Student: What is this leucine on the target strand, with binder side chains gathered around it? Here are the sequences.

Target: MPRAARKQQKNLIQNIAVQRMWRLFERAKVELPENPERSRHYVQLIRNISMRNRISIPREIKSRICKHCYSFLTPGYNARYRLNEGFVVITCEHCGKEMRYPYKKLK

Starting minibinder: MFEKIAKLIKERLKDPENWTVDMRPDPKSGKGWTEVTISSKKAELPFVVSEKNSEISLDLIVDAIVRMAEEVAENQ

The predicted pose of the binder on its target:
Amino acid sequence: MPRAARKQQKNLIQNIAVQRMWRLFERAKVELPENPERSRHYVQLIRNISMRNRISIPREIKSRICKHCYSFLTPGYNARYRLNEGFVVITCEHCGKEMRYPYKKLK
Amino acid sequence: MFEKIAKLIKERLKDPENWTVDMRPDPKSGKGWTEVTISSKKAELPFVVSEKNSEISLDLIVDAIVRMAEEVAENQ
């Protein structure tokens, strides 16, 4: 396989994996109010895709999931978002743990 | 500072007439923190914002609030 075709195939595989993460993100969001355990399962699947394909979870998704208990996070419902100079600090109310992200990494 | 944040949020929302922005001192975090709540008919989203921010950080904070509000609205 020529180098140009190999690069195109790798980009397609990564794009498909990212599209699957976004679909699972939407399902986790929709399931959260009625089925929080099912919502967490979809978040686990997002992380599994990221690990198996060795690709980063999109930043918009990363800031909406708890990396400790896999809860899908919504401000005021099950998470507290603190916005300060340079950082977002997210507290998951389900497990009580914090996540800190620089704004650079969320953009 | 609060009037500036509320103005910027309203300027950047796609449908600003559907949202209300309220601010109060954050009761849980104490001095130096403001609770900014953005509300629609279907959602109430509180964010806790530091009162001490540069103009650059303020811009990023407003963008984060607007992005999350519109994402929630689109999936209701």

Tutor: That is Leu83 of ribonuclease P protein component 4 from Methanosarcina mazei. The binder's third strand pairs with its backbone, and the binder's second helix rests against it. All structures and binding effects here are computed estimates, untested by experiment.

Student: What does the binder mutation K52R do? Lys52 sits in a loop, just grazing target Glu85.

Tutor: Predicted affinity is lower, and the complex has no reliable arrangement. The charge is preserved, and so faint a contact does not explain the loss.

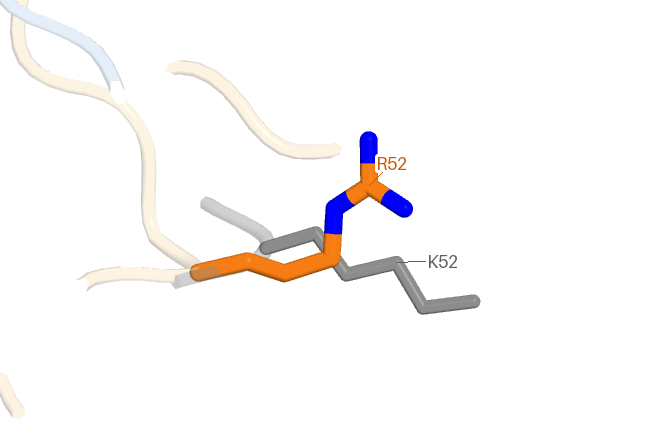
The K52R site has no target residue near enough to draw; close-ups show old side chains gray, new ones orange and target residues blue. Only one of the repeated predictions is pictured each time, with dashes for its possible hydrogen bonds; some don't hold up in repeat predictions, and the text doesn't count them.

Student: What about E44W, F47I and S54N together? On the strand, Glu44 skims target Pro75, and Phe47 lies against target Pro75, Tyr81 and Leu83. Loop residue Ser54 hydrogen-bonds to target Glu85.

Tutor: This design is predicted to bind worse, and its placement is uncertain. Losing the aromatic ring or the serine's bonding could be responsible, but the round cannot separate the mutations.

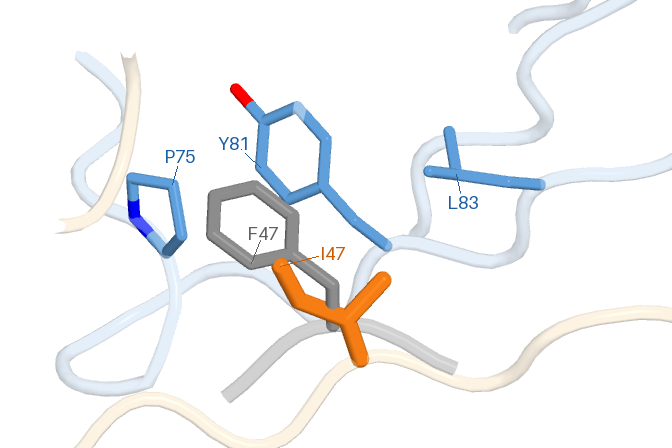
F47I with target Pro75, Tyr81 and Leu83.

Student: And S57D? Ser57, on the second helix, hydrogen-bonds to target Glu85.

Tutor: Predicted affinity is about the same. Aspartate instead meets target Tyr103 and forms a salt bridge with target Lys104, probably an even trade. The starting design remains the reference, our best so far.

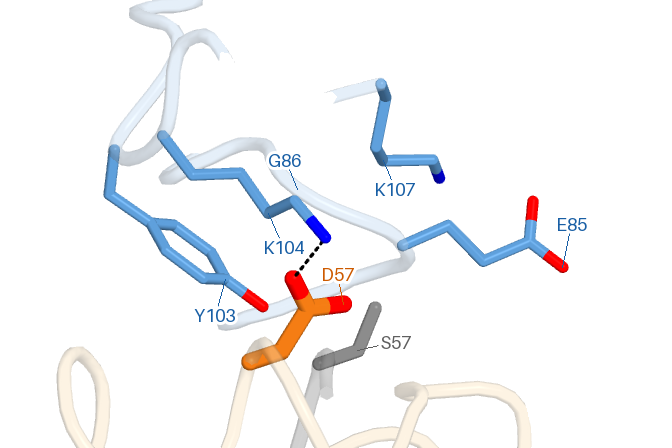
S57D with target Glu85, Tyr103 and Lys104.

Student: Farther along that helix, Glu71 touches target Phe25 and forms salt bridges with target Lys29 and Arg64. How does E71D fare?

Tutor: The predicted effect is positive, and this becomes the reference. Aspartate keeps those contacts and adds a backbone hydrogen bond to target Lys29, despite sitting near the like-charged target Glu26. Perhaps the shorter side chain gives up less flexibility to make the same bridges.

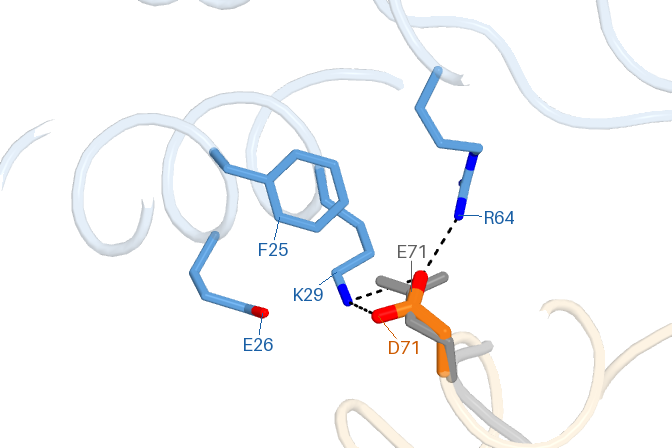
E71D with target Phe25, Glu26, Lys29 and Arg64.

Student: Suppose D71E reverses that, alongside the strand mutations W33Y and P46T? Trp33 rests on target Arg82 and Asn84, and Pro46 on target Pro75 and Gly76.

Tutor: The predicted effect is neutral, so the reference stands. Tyr33 hydrogen-bonds to target Asn84, Thr46 makes backbone hydrogen bonds with proline's former partners, and Glu71 keeps both bridges. The new bonds may offset the reversal.

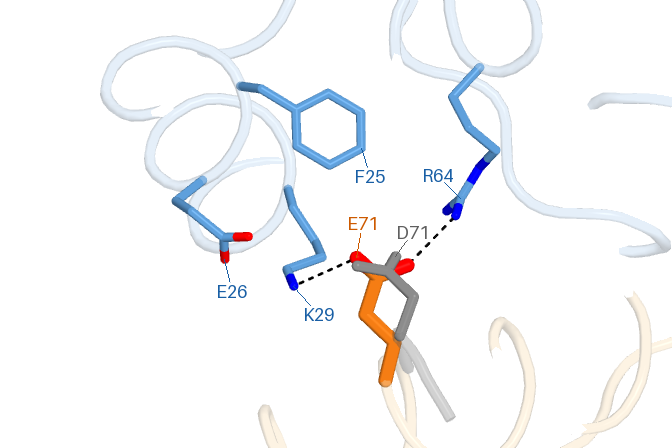
D71E with target Phe25, Glu26, Lys29 and Arg64.

Student: How about K28W, I56W and L60Y? Loop residue Lys28 touches target Arg80. On the helix, Ile56 has no regular partner, while Leu60 meets target Tyr103 and Lys105.

Tutor: That version is predicted to bind about as well, and is not kept. Trp28 retains the arginine contact, Trp56 reaches target Gly86, Tyr103 and Lys104, and Tyr60 meets target Tyr103 and Lys107. Binder Asn53 and Ser57 lose hydrogen bonds to target Glu85, possibly cancelling the extra packing.

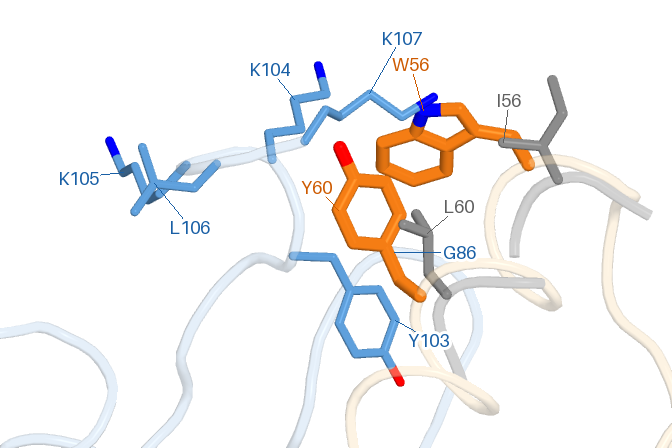
L60Y and I56W with target Gly86, Tyr103, Lys104 and Lys107.

Student: What happens with E44P, at the strand position that only skims target Pro75?

Tutor: There is a large predicted loss, with no dependable binding arrangement. Proline restricts the backbone and lacks an amide hydrogen, so it may distort the strand even where the side chain contributes little.

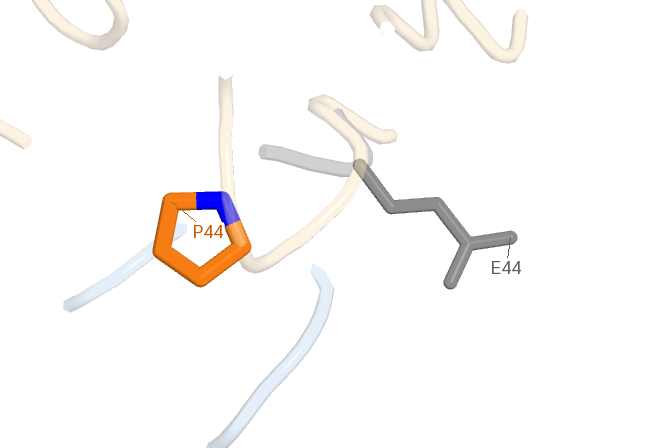
E44P, with the old binder laid onto the new pose and no target residue near enough to draw.

Student: And V48E? Val48 pairs with the backbone of target Tyr81 and Leu83 and leans on target Arg82.

Tutor: Predicted affinity hardly moves, and the reference stays. Glu48 keeps those contacts and forms a salt bridge with target Arg80, but binder Asp26 loses its own. The arginine seems simply to swap partners.

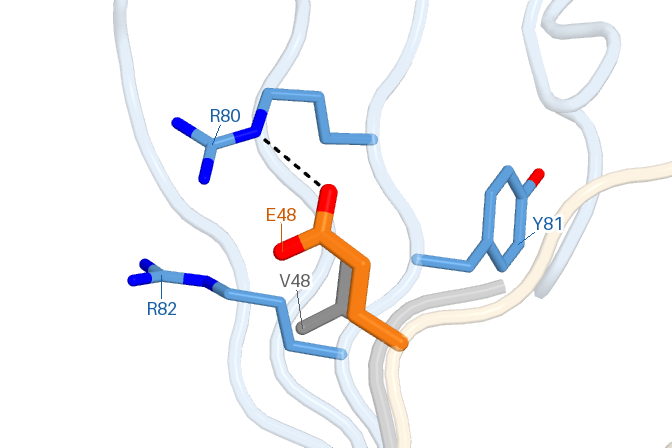
V48E with target Arg80, Tyr81 and Arg82.

Student: What if V48Q comes with E44F on the same strand and D26W, replacing the loop aspartate that bridges to target Arg80?

Tutor: Predicted affinity is much lower. Gln48 keeps the strand pairing and Phe44 remains marginal, but Trp26 finds no lasting contact. Binder Lys28 and Ser29 also release target Arg80, so losing this loop's grip is a plausible cause, though no mutation is isolated.

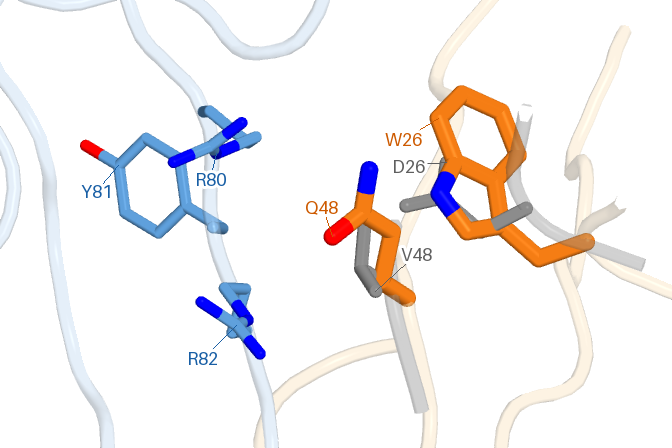
V48Q and D26W with target Arg80, Tyr81 and Arg82.

Student: Take F47L, V48E and D71E together. They alter the ring on target Pro75, Tyr81 and Leu83, the valine on target Arg82, and the acid bridging target Lys29 and Arg64.

Tutor: The predicted effect is strongly negative. Leu47 reaches only target Tyr81, and Glu71 loses both bridges, although Glu48 pairs with target Arg80 and Arg82. Since V48E and D71E are tolerated in other rounds, suspicion falls on the missing ring, or on the combination.

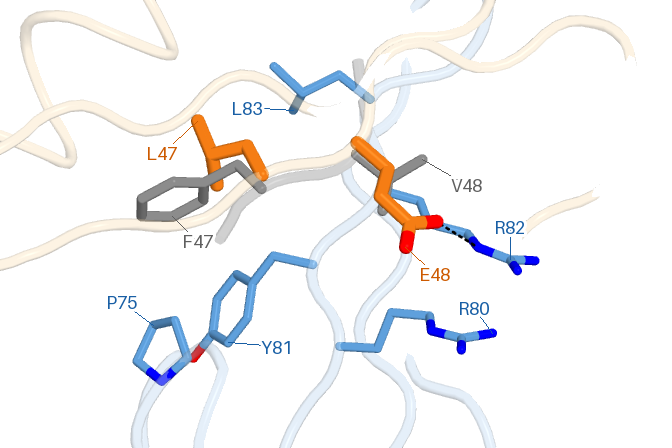
V48E and F47L with target Pro75 and Arg80 through Leu83.

Student: What of S50T with D71Y? Strand residue Ser50 shares a backbone hydrogen bond with target Leu83, and Asp71 holds those same bridges.

Tutor: The pair is predicted to bind far worse, with no trustworthy placement. Tyrosine cannot supply the negative charge, which may matter, but threonine could share the blame.

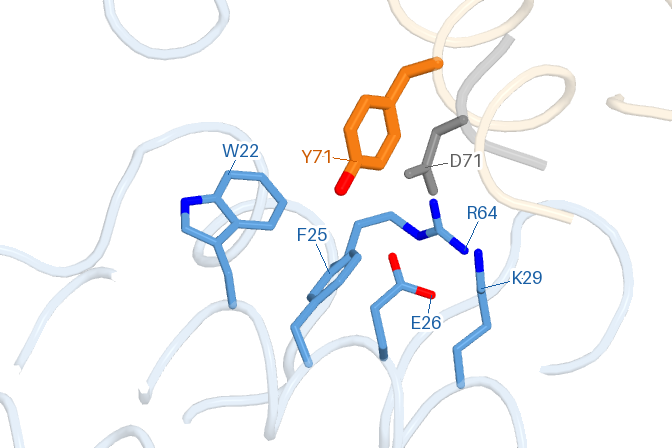
D71Y with target Phe25, Glu26, Lys29 and Arg64.

Student: How do V48Y and L60E fare? Val48 lies against target Arg82, and Leu60 against target Tyr103 and Lys105.

Tutor: They bring a predicted gain and both enter the reference. Tyr48 keeps the backbone pairing and covers target Arg80 and Arg82, while Glu60 still touches target Tyr103. Aromatic rings suit arginine's flat charged group, and an acid may suit the nearby target lysines, so either could contribute.

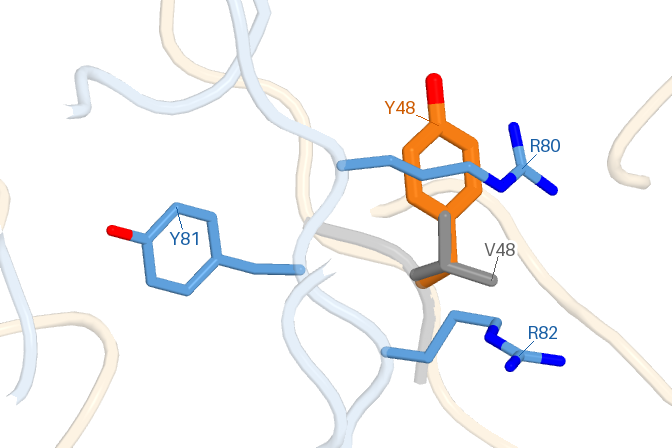
V48Y with target Arg80, Tyr81 and Arg82.

Student: And L45Y with D71Y? Strand residue Leu45 brushes target Thr74 and Pro75, while Asp71 still bridges target Lys29 and Arg64.

Tutor: Predicted affinity is far lower. Tyr45 remains peripheral, and Tyr71 trades the salt bridges for hydrogen bonds with target Glu60 and Arg64. Binder Phe47 and Val49 also come off target Leu83, suggesting that the interface shifts, perhaps for want of its charged anchor.

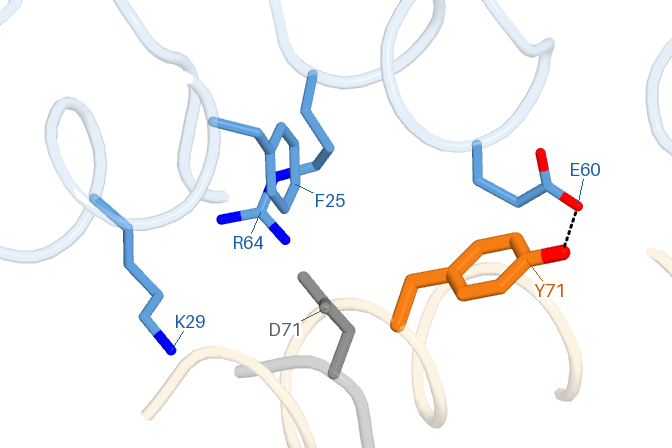
D71Y with target Phe25, Lys29, Glu60 and Arg64.

Student: What about P46L, Y48W and V72Y? Pro46 sits on target Pro75 and Gly76, Tyr48 covers the target's strand arginines, and helix residue Val72 grazes target Arg64 and Thr74.

Tutor: A large predicted loss follows, and the binder has no well-defined position. The bulkier side chains may crowd the interface, but there are no reliable contacts to confirm that.

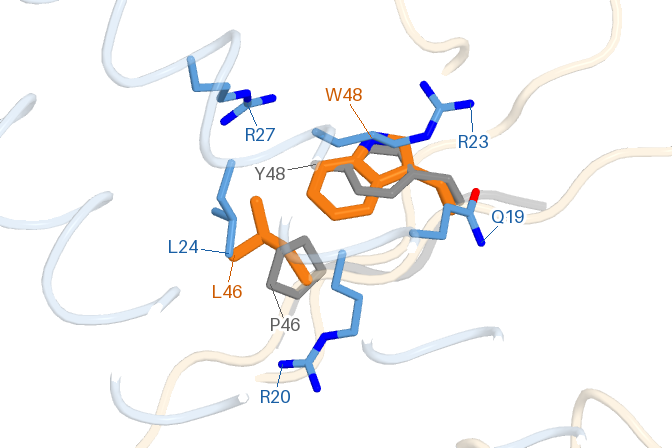
Y48W and P46L with target Gln19, Arg20, Arg23, Leu24 and Arg27, the old binder laid onto the new pose.

Student: On the second helix, Ala64 scarcely reaches target Tyr103. What does A64F do?

Tutor: It is predicted to bind better and joins the reference. The ring settles against target Ser63, Tyr81, Leu83, Val88 and Leu106. As a lone mutation it earns the credit, probably by filling a largely hydrophobic hollow that alanine leaves empty.

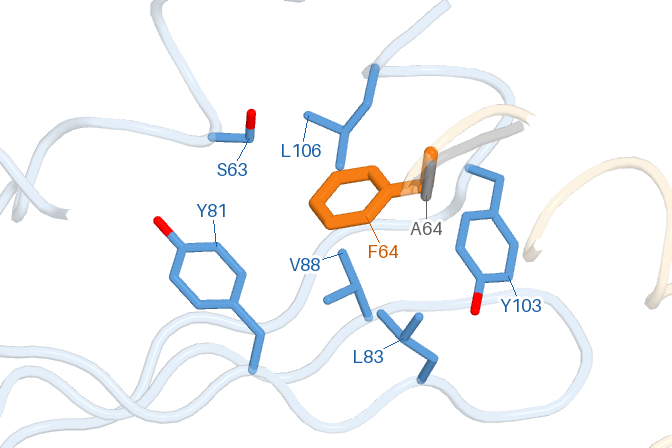
A64F with target Ser63, Tyr81, Leu83, Val88, Tyr103 and Leu106.

Student: And D26Y, S54R and I61F? Asp26 bridges to target Arg80, Ser54 bonds to target Glu85, and helix residue Ile61 rests on target Leu83 and Tyr103.

Tutor: The predicted effect is sharply negative, leaving no convincing arrangement. A lost salt bridge, a disturbed loop or crowding at the leucine could each be responsible.

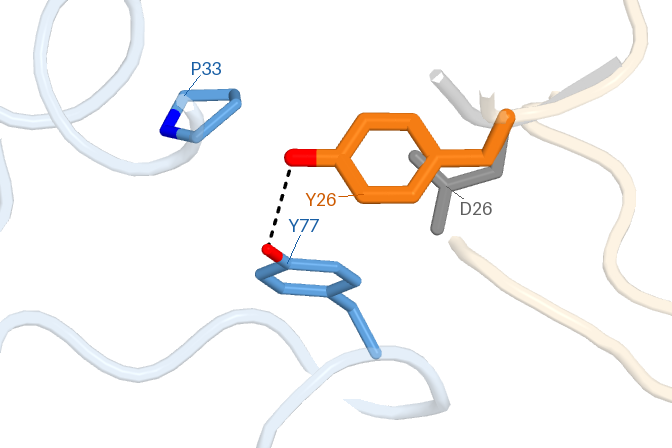
D26Y with target Pro33 and Tyr77, the old binder laid onto the new pose.

Student: What about E11Q, N53I and D63E? Helix residues Glu11 and Asp63 have no persistent target contacts. Loop residue Asn53 hydrogen-bonds to the backbone of target Leu83 and Glu85.

Tutor: Predicted affinity is slightly higher, and all three are kept. Ile53 rests on target Asn84, while Gln11 and Glu63 still lack partners. Binder Ser57 gains hydrogen bonds to target Glu85 and Gly86, and binder Glu60 a salt bridge with target Lys107. The small benefit may be indirect, and cannot be assigned to one mutation.

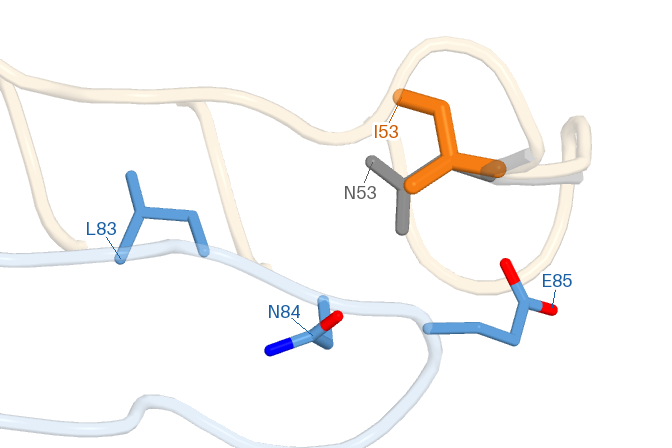
N53I with target Leu83, Asn84 and Glu85.

Student: Which design is best overall?

Tutor: The one carrying E11Q, V48Y, N53I, L60E, D63E, A64F and E71D. It is predicted to bind far better than the start, with a confidently modelled interface.

Final design: MFEKIAKLIKQRLKDPENWTVDMRPDPKSGKGWTEVTISSKKAELPFYVSEKISEISLDEIVEFIVRMAEDVAENQ

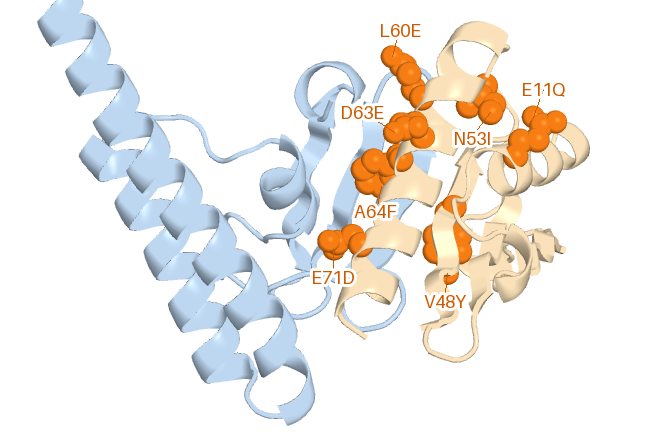
The final complex, with the target pale blue, the binder pale orange and side chains that differ from the start as orange spheres.

Student: So what does this target want from a binder?

Tutor: The predictions favor a strand whose positions 48 and 50 pair with the backbone of target Tyr81 and Leu83, surrounded by hydrophobic packing from binder Phe47, Val49, Ile61, Phe64, Ile65 and Met68. The clearest individual evidence supports phenylalanine at 64 and a short acid at 71, facing target Lys29 and Arg64.

With less certainty, they favor binder Asp26 beside target Arg80, Tyr48 across target Arg80 and Arg82, Glu60 near target Lys107, and small polar side chains at 54 and 57 by target Glu85. They argue against proline at binder position 44 and, from combined mutations only, against aromatics at 26 or 71 and removing the ring at 47. Extra bulk looks most useful where it fills a hollow without displacing existing contacts.